# A minibinder against a streptococcal GNAT acetyltransferase

A tryptophan on one of the target's helices marks this site, alongside a β-strand available for pairing and loops rich in arginine and lysine. The target is a GNAT-family acetyltransferase from Streptococcus, and the binder has 87 residues.

Target: MEIIRTNVLTDEELLAANVLIKVVQAFDQTHRTPYLSNQLNFDVDMPAFFLGYDEGKLVALLTVYADCQEAELAILVHPNHRRKGYAKALWREFDEIRRDYQLRPIIMTEKCFFRQKS

Starting binder: NFSFEDLPPGVEFRLFFTDDSVSIVGPDVESLSSSEQEELERLLSIIFYSDDSEEVEEKYEELEEFFERVSPLSGFLGLLNLAEQFV

A model of the two together, with the target as the first chain:
């Protein structure tokens, strides 16, 4: 998996991210959408988006929403590309940014009534 | 420490990350004993922070077994989905 990190999504990256989010939300039956803009982040130069590509397809996404050092993360992996260490790989890329910006990461998980195995 | 009443609507858990550990809050966590909560946080800390993929998979399987023992309720399914992505 190739990993690209950026502080702002291009139009093409935004389209790909929205496609991945919809696929993941449909599979996991979740509703909370990651924040795909850096405009409310305390440092707009901070890499806030970590994109994982497998053969040119966006298959994994880590997003950072940080209006202060308390940083809300979202981590999504395409259901057909799970159990390949992809979330861990994005988490490791984020770890450098966490240290550089002294972030206190948080993740929130949704109430889920049903679970599919991928 | 926050109570589960501080969570946004539709959110079951909030996970907090330090350099090497995870702490967790939520309605179903408050029903756990102190030792059960410590074990849950220990398993999650290994799942997020270990570089050993075999250890991560082993601890994810222990997390599944933990929830079968303490609460096979739907409240933990979202957390299992998150943890599985790290396998």
């Amino acid at each position: 998996m190739e990993i690209i990190r950026t502080n702002v999504l291009t139009d093409e990256e935004l389209l790909a991210a929205n496609v991945l989010i919809k696929v993941v939300q449909a599979f996991d039956q979740t509703h909370r959408t990651p924040y795909l803009s850096n405009q409310l982040n305390f440092d707009v130069d901070m890499p806030a988006f970590f994109l994982g590509y497998d053969e040119g397809k966006l298959v994994a996404l880590l997003t950072v929403y940080a209006d202060c050092q308390e940083a809300e993360l979202a981590i999504l992996v395409h259901p057909n590309h799970r159990r390949k260490g992809y979330a861990k790989a994005l988490w490791r890329e984020f770890d450098e940014i966490r240290r550089d910006y002294q972030l206190r990461p948080i993740i929130m998980t949704e109430k889920c009534f049903f679970r599919q195995k991928s | 420490n926050f109570s589960f009443e501080d969570l946004p609507p539709g959110v079951e858990f909030r996970l907090f990350f330090t350099d090497d550990s995870v702490s967790i809050v939520g309605p179903d966590v408050e029903s756990l004993s102190s030792s059960e909560q410590e074990e849950l946080e220990r398993l999650l800390s290994i799942i997020f922070y270990s570089d050993d993929s075999e250890e991560v998979e082993e601890k994810y399987e222990e997390l599944e077994e933990f929830f079968e023992r303490v609460s096979p309720l739907s409240g933990f399914l979202g957390l299992l989905n998150l943890a599985e992505q790290f396998v």

All structures and binding effects here are computed, not measured. Each round mutates the reference, meaning the best design so far.

## The paired strand and the tryptophan

Round 1 is V11N/E64T/L79Y. The binder's loop residue Val11 rests against target Arg32 and Met108, helical Glu64 forms salt bridges with target Arg115 and Lys117, and Leu79 grazes target Thr109. The predicted consequence is much weaker binding. Asn11 makes a backbone hydrogen bond to target Lys111, while Thr64 and Tyr79 hold no steady contact. Binder Gly10 and Glu12 lose their backbone pairing, suggesting a disturbed strand entrance.

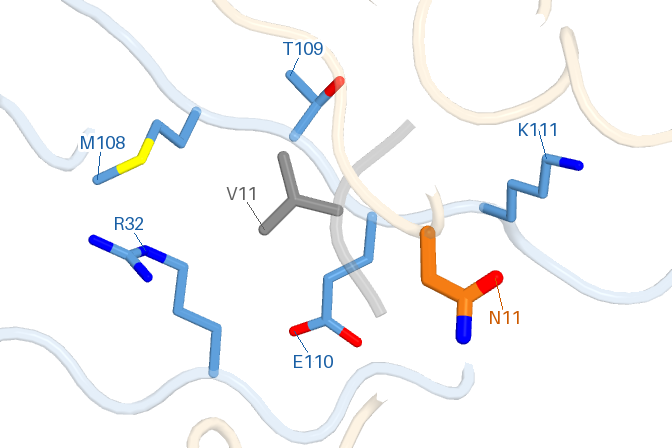
V11N near target Arg32, Met108 and Lys111, with the old side chain gray, the new one orange and target residues blue. Only one of the repeated predictions is pictured each time, with dashes for its possible hydrogen bonds; some don't hold up in repeat predictions, and the text doesn't count them.

Round 2 is R14H/F17Y/F86L. On the binder's strand, Arg14 lies against target Met108, and Phe17 against target Trp91, Pro105, Ile106 and Ile107. Phe86, in the C-terminal helix, meets target Ile75, Ala87, Lys88 and Trp91. This variant is expected to lose much of its affinity. His14 shifts to target Thr109, Tyr17 loses steady contact, and Leu86 keeps only target Ala87 and Lys88. Lost hydrophobic cover on the tryptophan is a plausible cause.

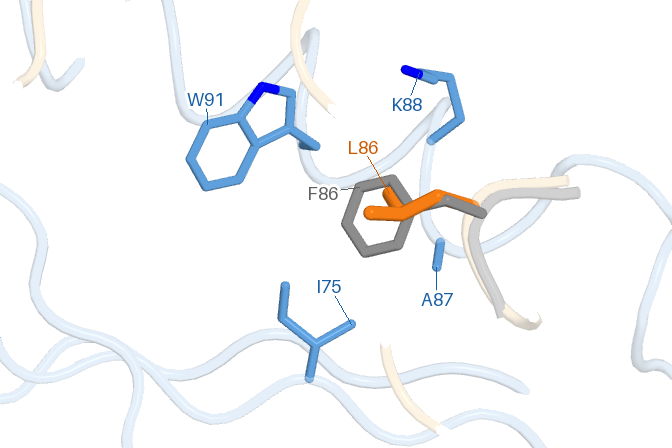
F86L with target Ile75, Ala87, Lys88 and Trp91.

Round 3 is V11A/F16E/S50T. Binder Val11 touches target Arg32 and Met108, Phe16 leans on target Ile106, and the backbone of loop residue Ser50 hydrogen-bonds to target Lys88. The modelled complex is about as stable as before, and the reference stays. Thr50 keeps the bond, Ala11 and Glu16 only brush the target, and binder Arg14 gains a salt bridge to target Glu70. Large hydrophobic groups seem dispensable at 11 and 16.

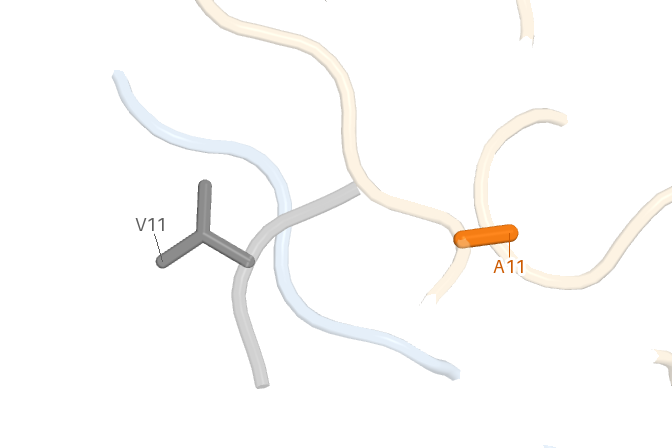
V11A, with the old binder laid onto the new pose and no target residue close enough to draw.

Round 4 is F16T/Q85M/F86M. Binder Phe16 contacts target Ile106, Gln85 hydrogen-bonds to the backbone of target Val77, and Phe86 sits between target Ile75 and Trp91. Introduce these and predicted binding improves, so all three enter the reference. Thr16 makes only light contact, Met85 lies along target Leu76 and Val77, and Met86 retains the tryptophan contact that Leu86 lacked. Flexible, nonpolar methionines may suit this surface, though no mutation is isolated.

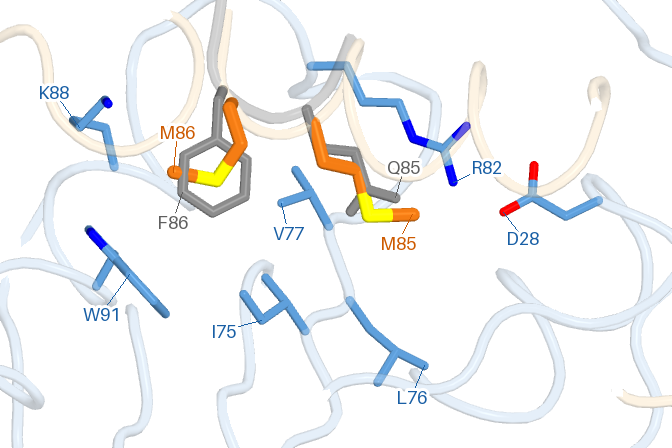
Q85M/F86M with target residues including Leu76, Val77, Lys88 and Trp91.

## The charged rim

Round 5 is F2L/D51V. Binder Phe2 skims target Glu70 and Met108, and loop residue Asp51 forms a salt bridge with target Arg92. With these in place, the binder is predicted to roughly match the reference, which stands. Leu2 drifts out of contact and Val51 scarcely reaches the arginine. The bridge appears to contribute little, as is common where water competes for charges.

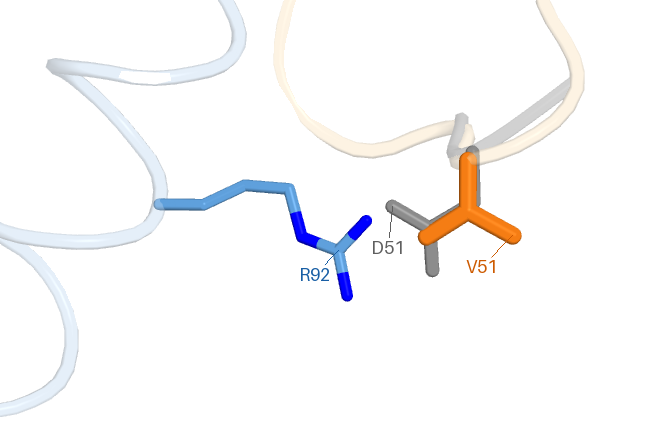
D51V beside target Arg92.

Round 6 is T16V/E64D/V87D. Binder Thr16 brushes target Pro105 and Ile106, Glu64 pairs with target Arg115, and terminal Val87 touches target Arg83 and Gly85. The mutant is classed as affinity-reducing in the prediction. Val16 changes little, and the shorter Asp64 switches to target Lys117. Asp87 gains a salt bridge to target Arg83 as binder Glu84 loses its own, so the added acid may merely reshuffle partners.

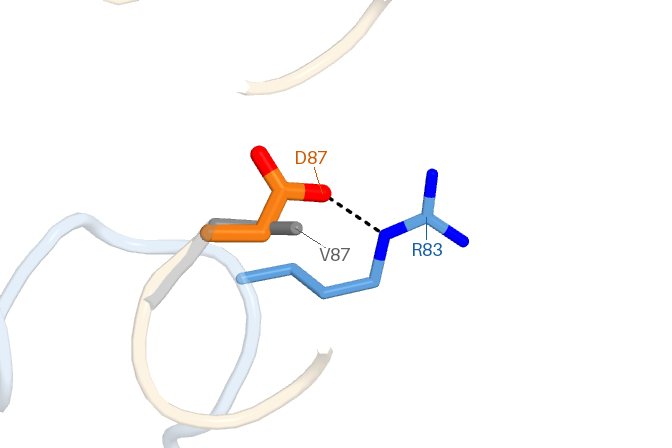
V87D beside target Arg83.

Round 7 is F2I/D51E/K59A. Binder Phe2 is marginal to the interface, Asp51 pairs with target Arg92, and helical Lys59 has no steady partner. The computed consequence is preserved binding, with no change of reference. Ile2 and Ala59 sit clear of the target, while Glu51 keeps the bridge. Position 51 thus seems tolerant, with or without its charge.

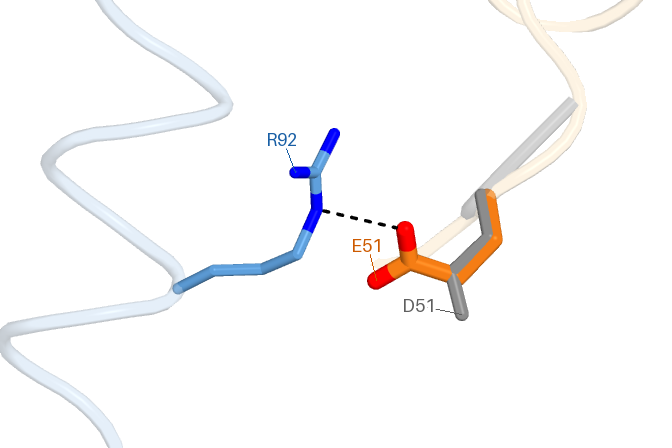
D51E beside target Arg92.

## The strand and its flanking helices

Round 8 is P8L/L79Y. Binder Pro8, in the loop before the strand, rests on target Met108, and Leu79 grazes target Thr109. The variant is expected to lose affinity heavily. Leu8 moves to target Phe113, Tyr79 skims target Lys111 and Cys112, and binder Gly10 loses its backbone bond. Both Tyr79 designs fare badly, hinting that the ring is too bulky, although losing proline's rigidity could also matter.

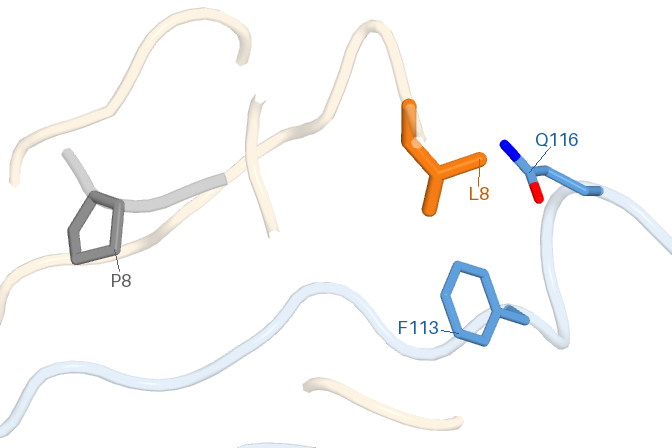
P8L near target Phe113 and Gln116, with the old binder laid onto the new pose.

Round 9 is L15K/Y49F/L82A. Binder Leu15 pairs through its backbone with target Ile107, while helical Tyr49 touches target Trp91 and Leu82 touches target Ile107 and Thr109. The mutations strongly destabilize the modelled complex. Phe49 keeps its contact, but Ala82 hardly reaches the target. Lys15 gives up the strand pairing and bridges to target Asp95, close to the like charge of target Arg98. The new ion pair probably cannot repay the lost pairing and packing.

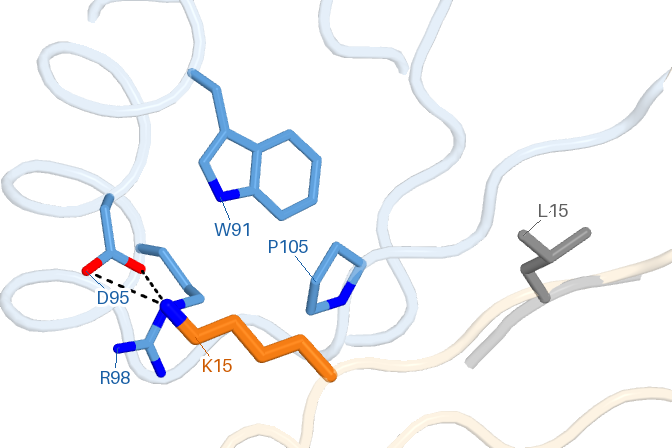
L15K near target Trp91, Asp95, Arg98 and Pro105, with the old binder laid onto the new pose.

Round 10 is F13D/I47Y/M85F. Binder Phe13 and helical Ile47 bond through their backbones to target Thr109 and Lys88 respectively, and Met85 covers target Leu76 and Val77. These bring a steep decline in predicted binding. Asp13 and Tyr47 keep the backbone bonds, and Phe85 reaches target Ile75, Val77 and Arg82. Binder Pro8, Gly10 and Val11 lose contacts, perhaps because a charge at 13 or the larger rings displace the binder.

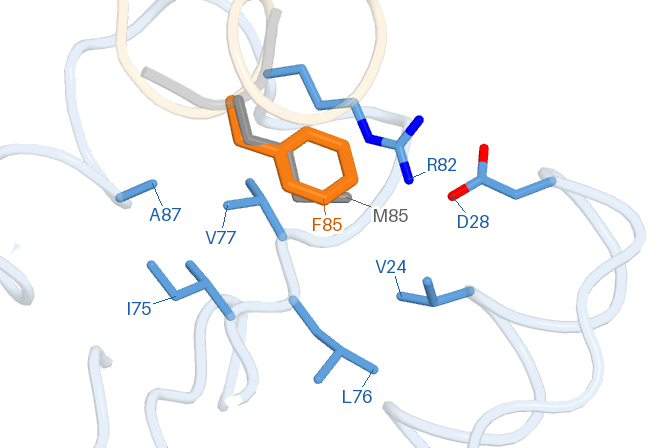
M85F with target residues including Ile75, Leu76, Val77 and Arg82.

Round 11 is F17K/E57I. Binder Phe17 fills the hydrophobic patch beside target Trp91, and helical Glu57 pairs with target Arg83. With these in place, the binder is predicted to fall far short of the reference. Ile57 makes no steady contact. Lys17 still touches target Trp91 and Pro105 and bridges to Asp95, but leaves Ile106 and Ile107 and approaches the positive Arg98. Together with the tyrosine variant, this suggests that position 17 favors a wholly nonpolar side chain.

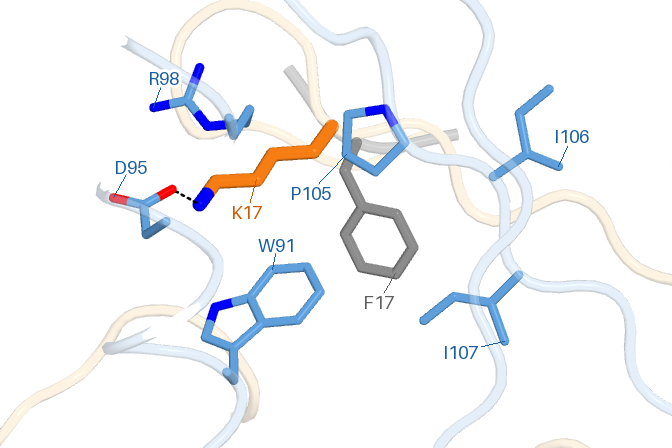
F17K with target residues including Trp91, Asp95, Arg98 and Ile107.

Round 12 is F13M/P72M. Binder Phe13 pairs through its backbone with target Thr109, and Pro72, in the C-terminal helix, has no steady contact. The mutant is classed as affinity-enhancing in the prediction and becomes the reference. Met13 keeps the pairing and Met72 stays off the target, while binder Glu12 gains contacts with target Thr109 and Glu110. The mutated residues' own contacts do not explain the gain, which may come from adjustments within the binder.

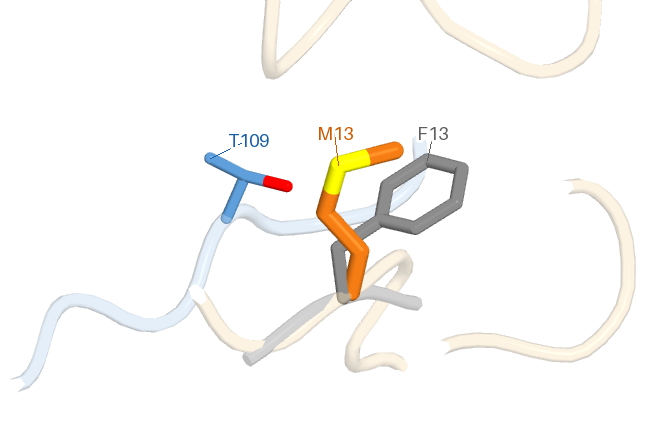
F13M beside target Thr109.

## Around target Thr109 and Arg115

Round 13 is E12W/N81Y. The binder's strand residue Glu12 lies along target Thr109, Glu110 and Lys111, and helical Asn81 hydrogen-bonds to target Arg115. The predicted consequence is weaker binding. Trp12 keeps its backbone pairing, and Tyr81 reaches target Asp28, Cys112 and Arg115 and the backbone of Phe113. Binder Tyr60 and Glu64 both lose that arginine, however, so the ring may disrupt the polar network around it.

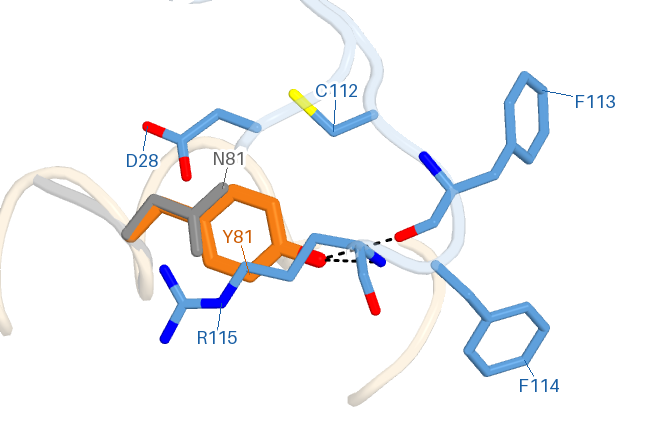
N81Y with target residues including Asp28, Cys112, Phe113 and Arg115.

Round 14 is E12D/L15N/D19L. Binder Glu12 and Leu15 pair with target Thr109 and Ile107, and loop residue Asp19 bridges to target Arg98. The variant is expected to suffer a large loss of affinity. All three positions lose steady contact and the pose shifts. Aspartate and asparagine are poor strand formers, which could explain the failed pairing.

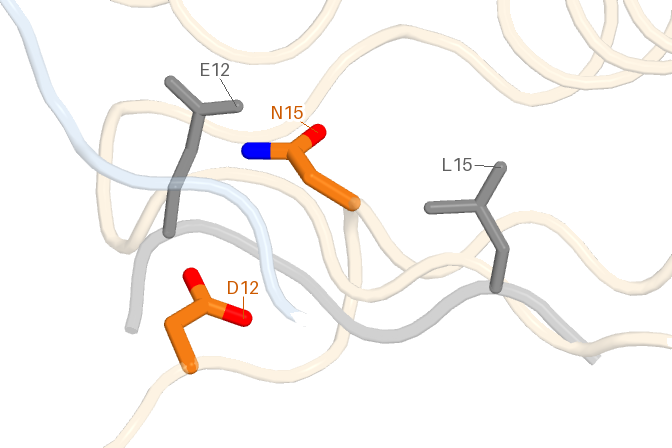
E12D/L15N, with the old binder laid onto the new pose and no target residue close enough to draw.

Round 15 is E57Q/L79I/N81P. Binder Glu57 pairs with target Arg83, Leu79 grazes target Thr109, and Asn81 bonds to target Arg115. These destabilize the modelled complex. Gln57 loses the bridge, Ile79 changes little, and Pro81 touches target Asp28 and Cys112 instead of the arginine. Binder Tyr60 and Glu64 again release target Arg115, suggesting that Asn81 helps position it, though proline may also strain the helix.

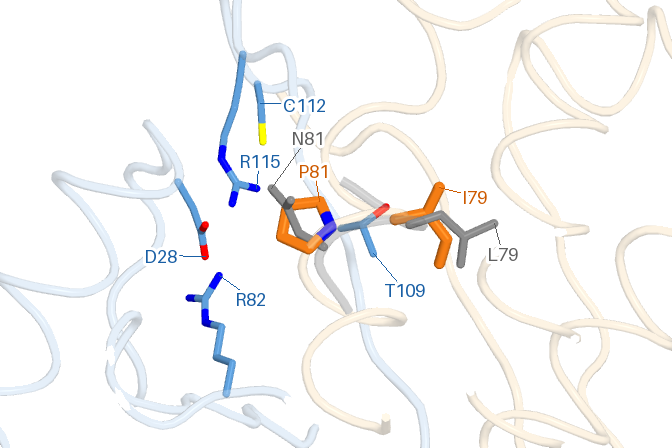
N81P/L79I with target residues including Asp28, Thr109, Cys112 and Arg115.

Round 16 is E12A/Y60F. Binder Glu12 hydrogen-bonds to target Thr109, while helical Tyr60 touches target Arg83 and bonds to Arg115. Introduce these and predicted binding hardly shifts, leaving the reference in place. Ala12 keeps its backbone pairing, Phe60 stays against target Arg83, and binder Ser74 gains contacts with the target's Lys111–Phe113 loop. The lost side-chain hydrogen bonds seem dispensable, or are offset by those gains.

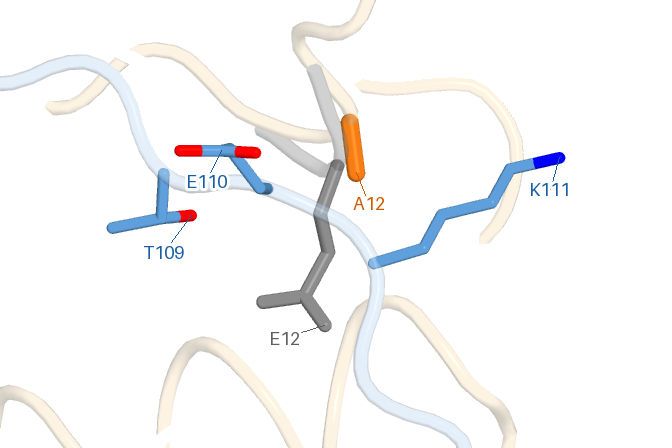
E12A with target Thr109, Glu110 and Lys111.

## What the target wants

The best design comes from round 12 and carries F13M/F16T/P72M/Q85M/F86M. Its interface is confidently modelled, with predicted binding better than the start's.

Final binder: NFSFEDLPPGVEMRLTFTDDSVSIVGPDVESLSSSEQEELERLLSIIFYSDDSEEVEEKYEELEEFFERVSMLSGFLGLLNLAEMMV

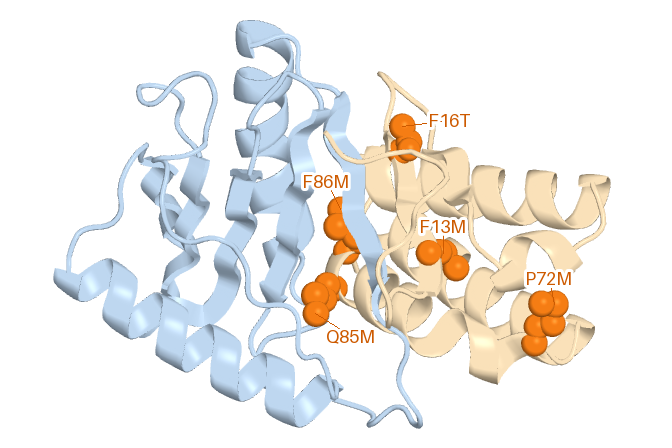
The final complex, with the target pale blue, the binder pale orange and side chains that differ from the start as orange spheres.

Because mutations always come in groups, these preferences are inferences. The predictions favor a binder strand, residues 12 to 17, paired with target Pro105 through Thr109. Position 12 accepts alanine with its backbone bond intact, methionine suits 13, and leucine is best kept at 15.

Around target Trp91, they favor nonpolar cover from binder Phe17, Phe48 and Met86, with Leu82 and Met85 against the nearby target strands. The basic loops are best met by binder Glu57 and Glu84 at target Arg83, and by binder Glu64, Asn81 and Glu84 at target Arg115. Binder positions 2, 51 and 59 look tolerant.

The predictions argue against lysine at binder positions 15 and 17, aspartate or asparagine in the pairing stretch, tyrosine at 17 or 79, and replacing Asn81 with tyrosine or proline.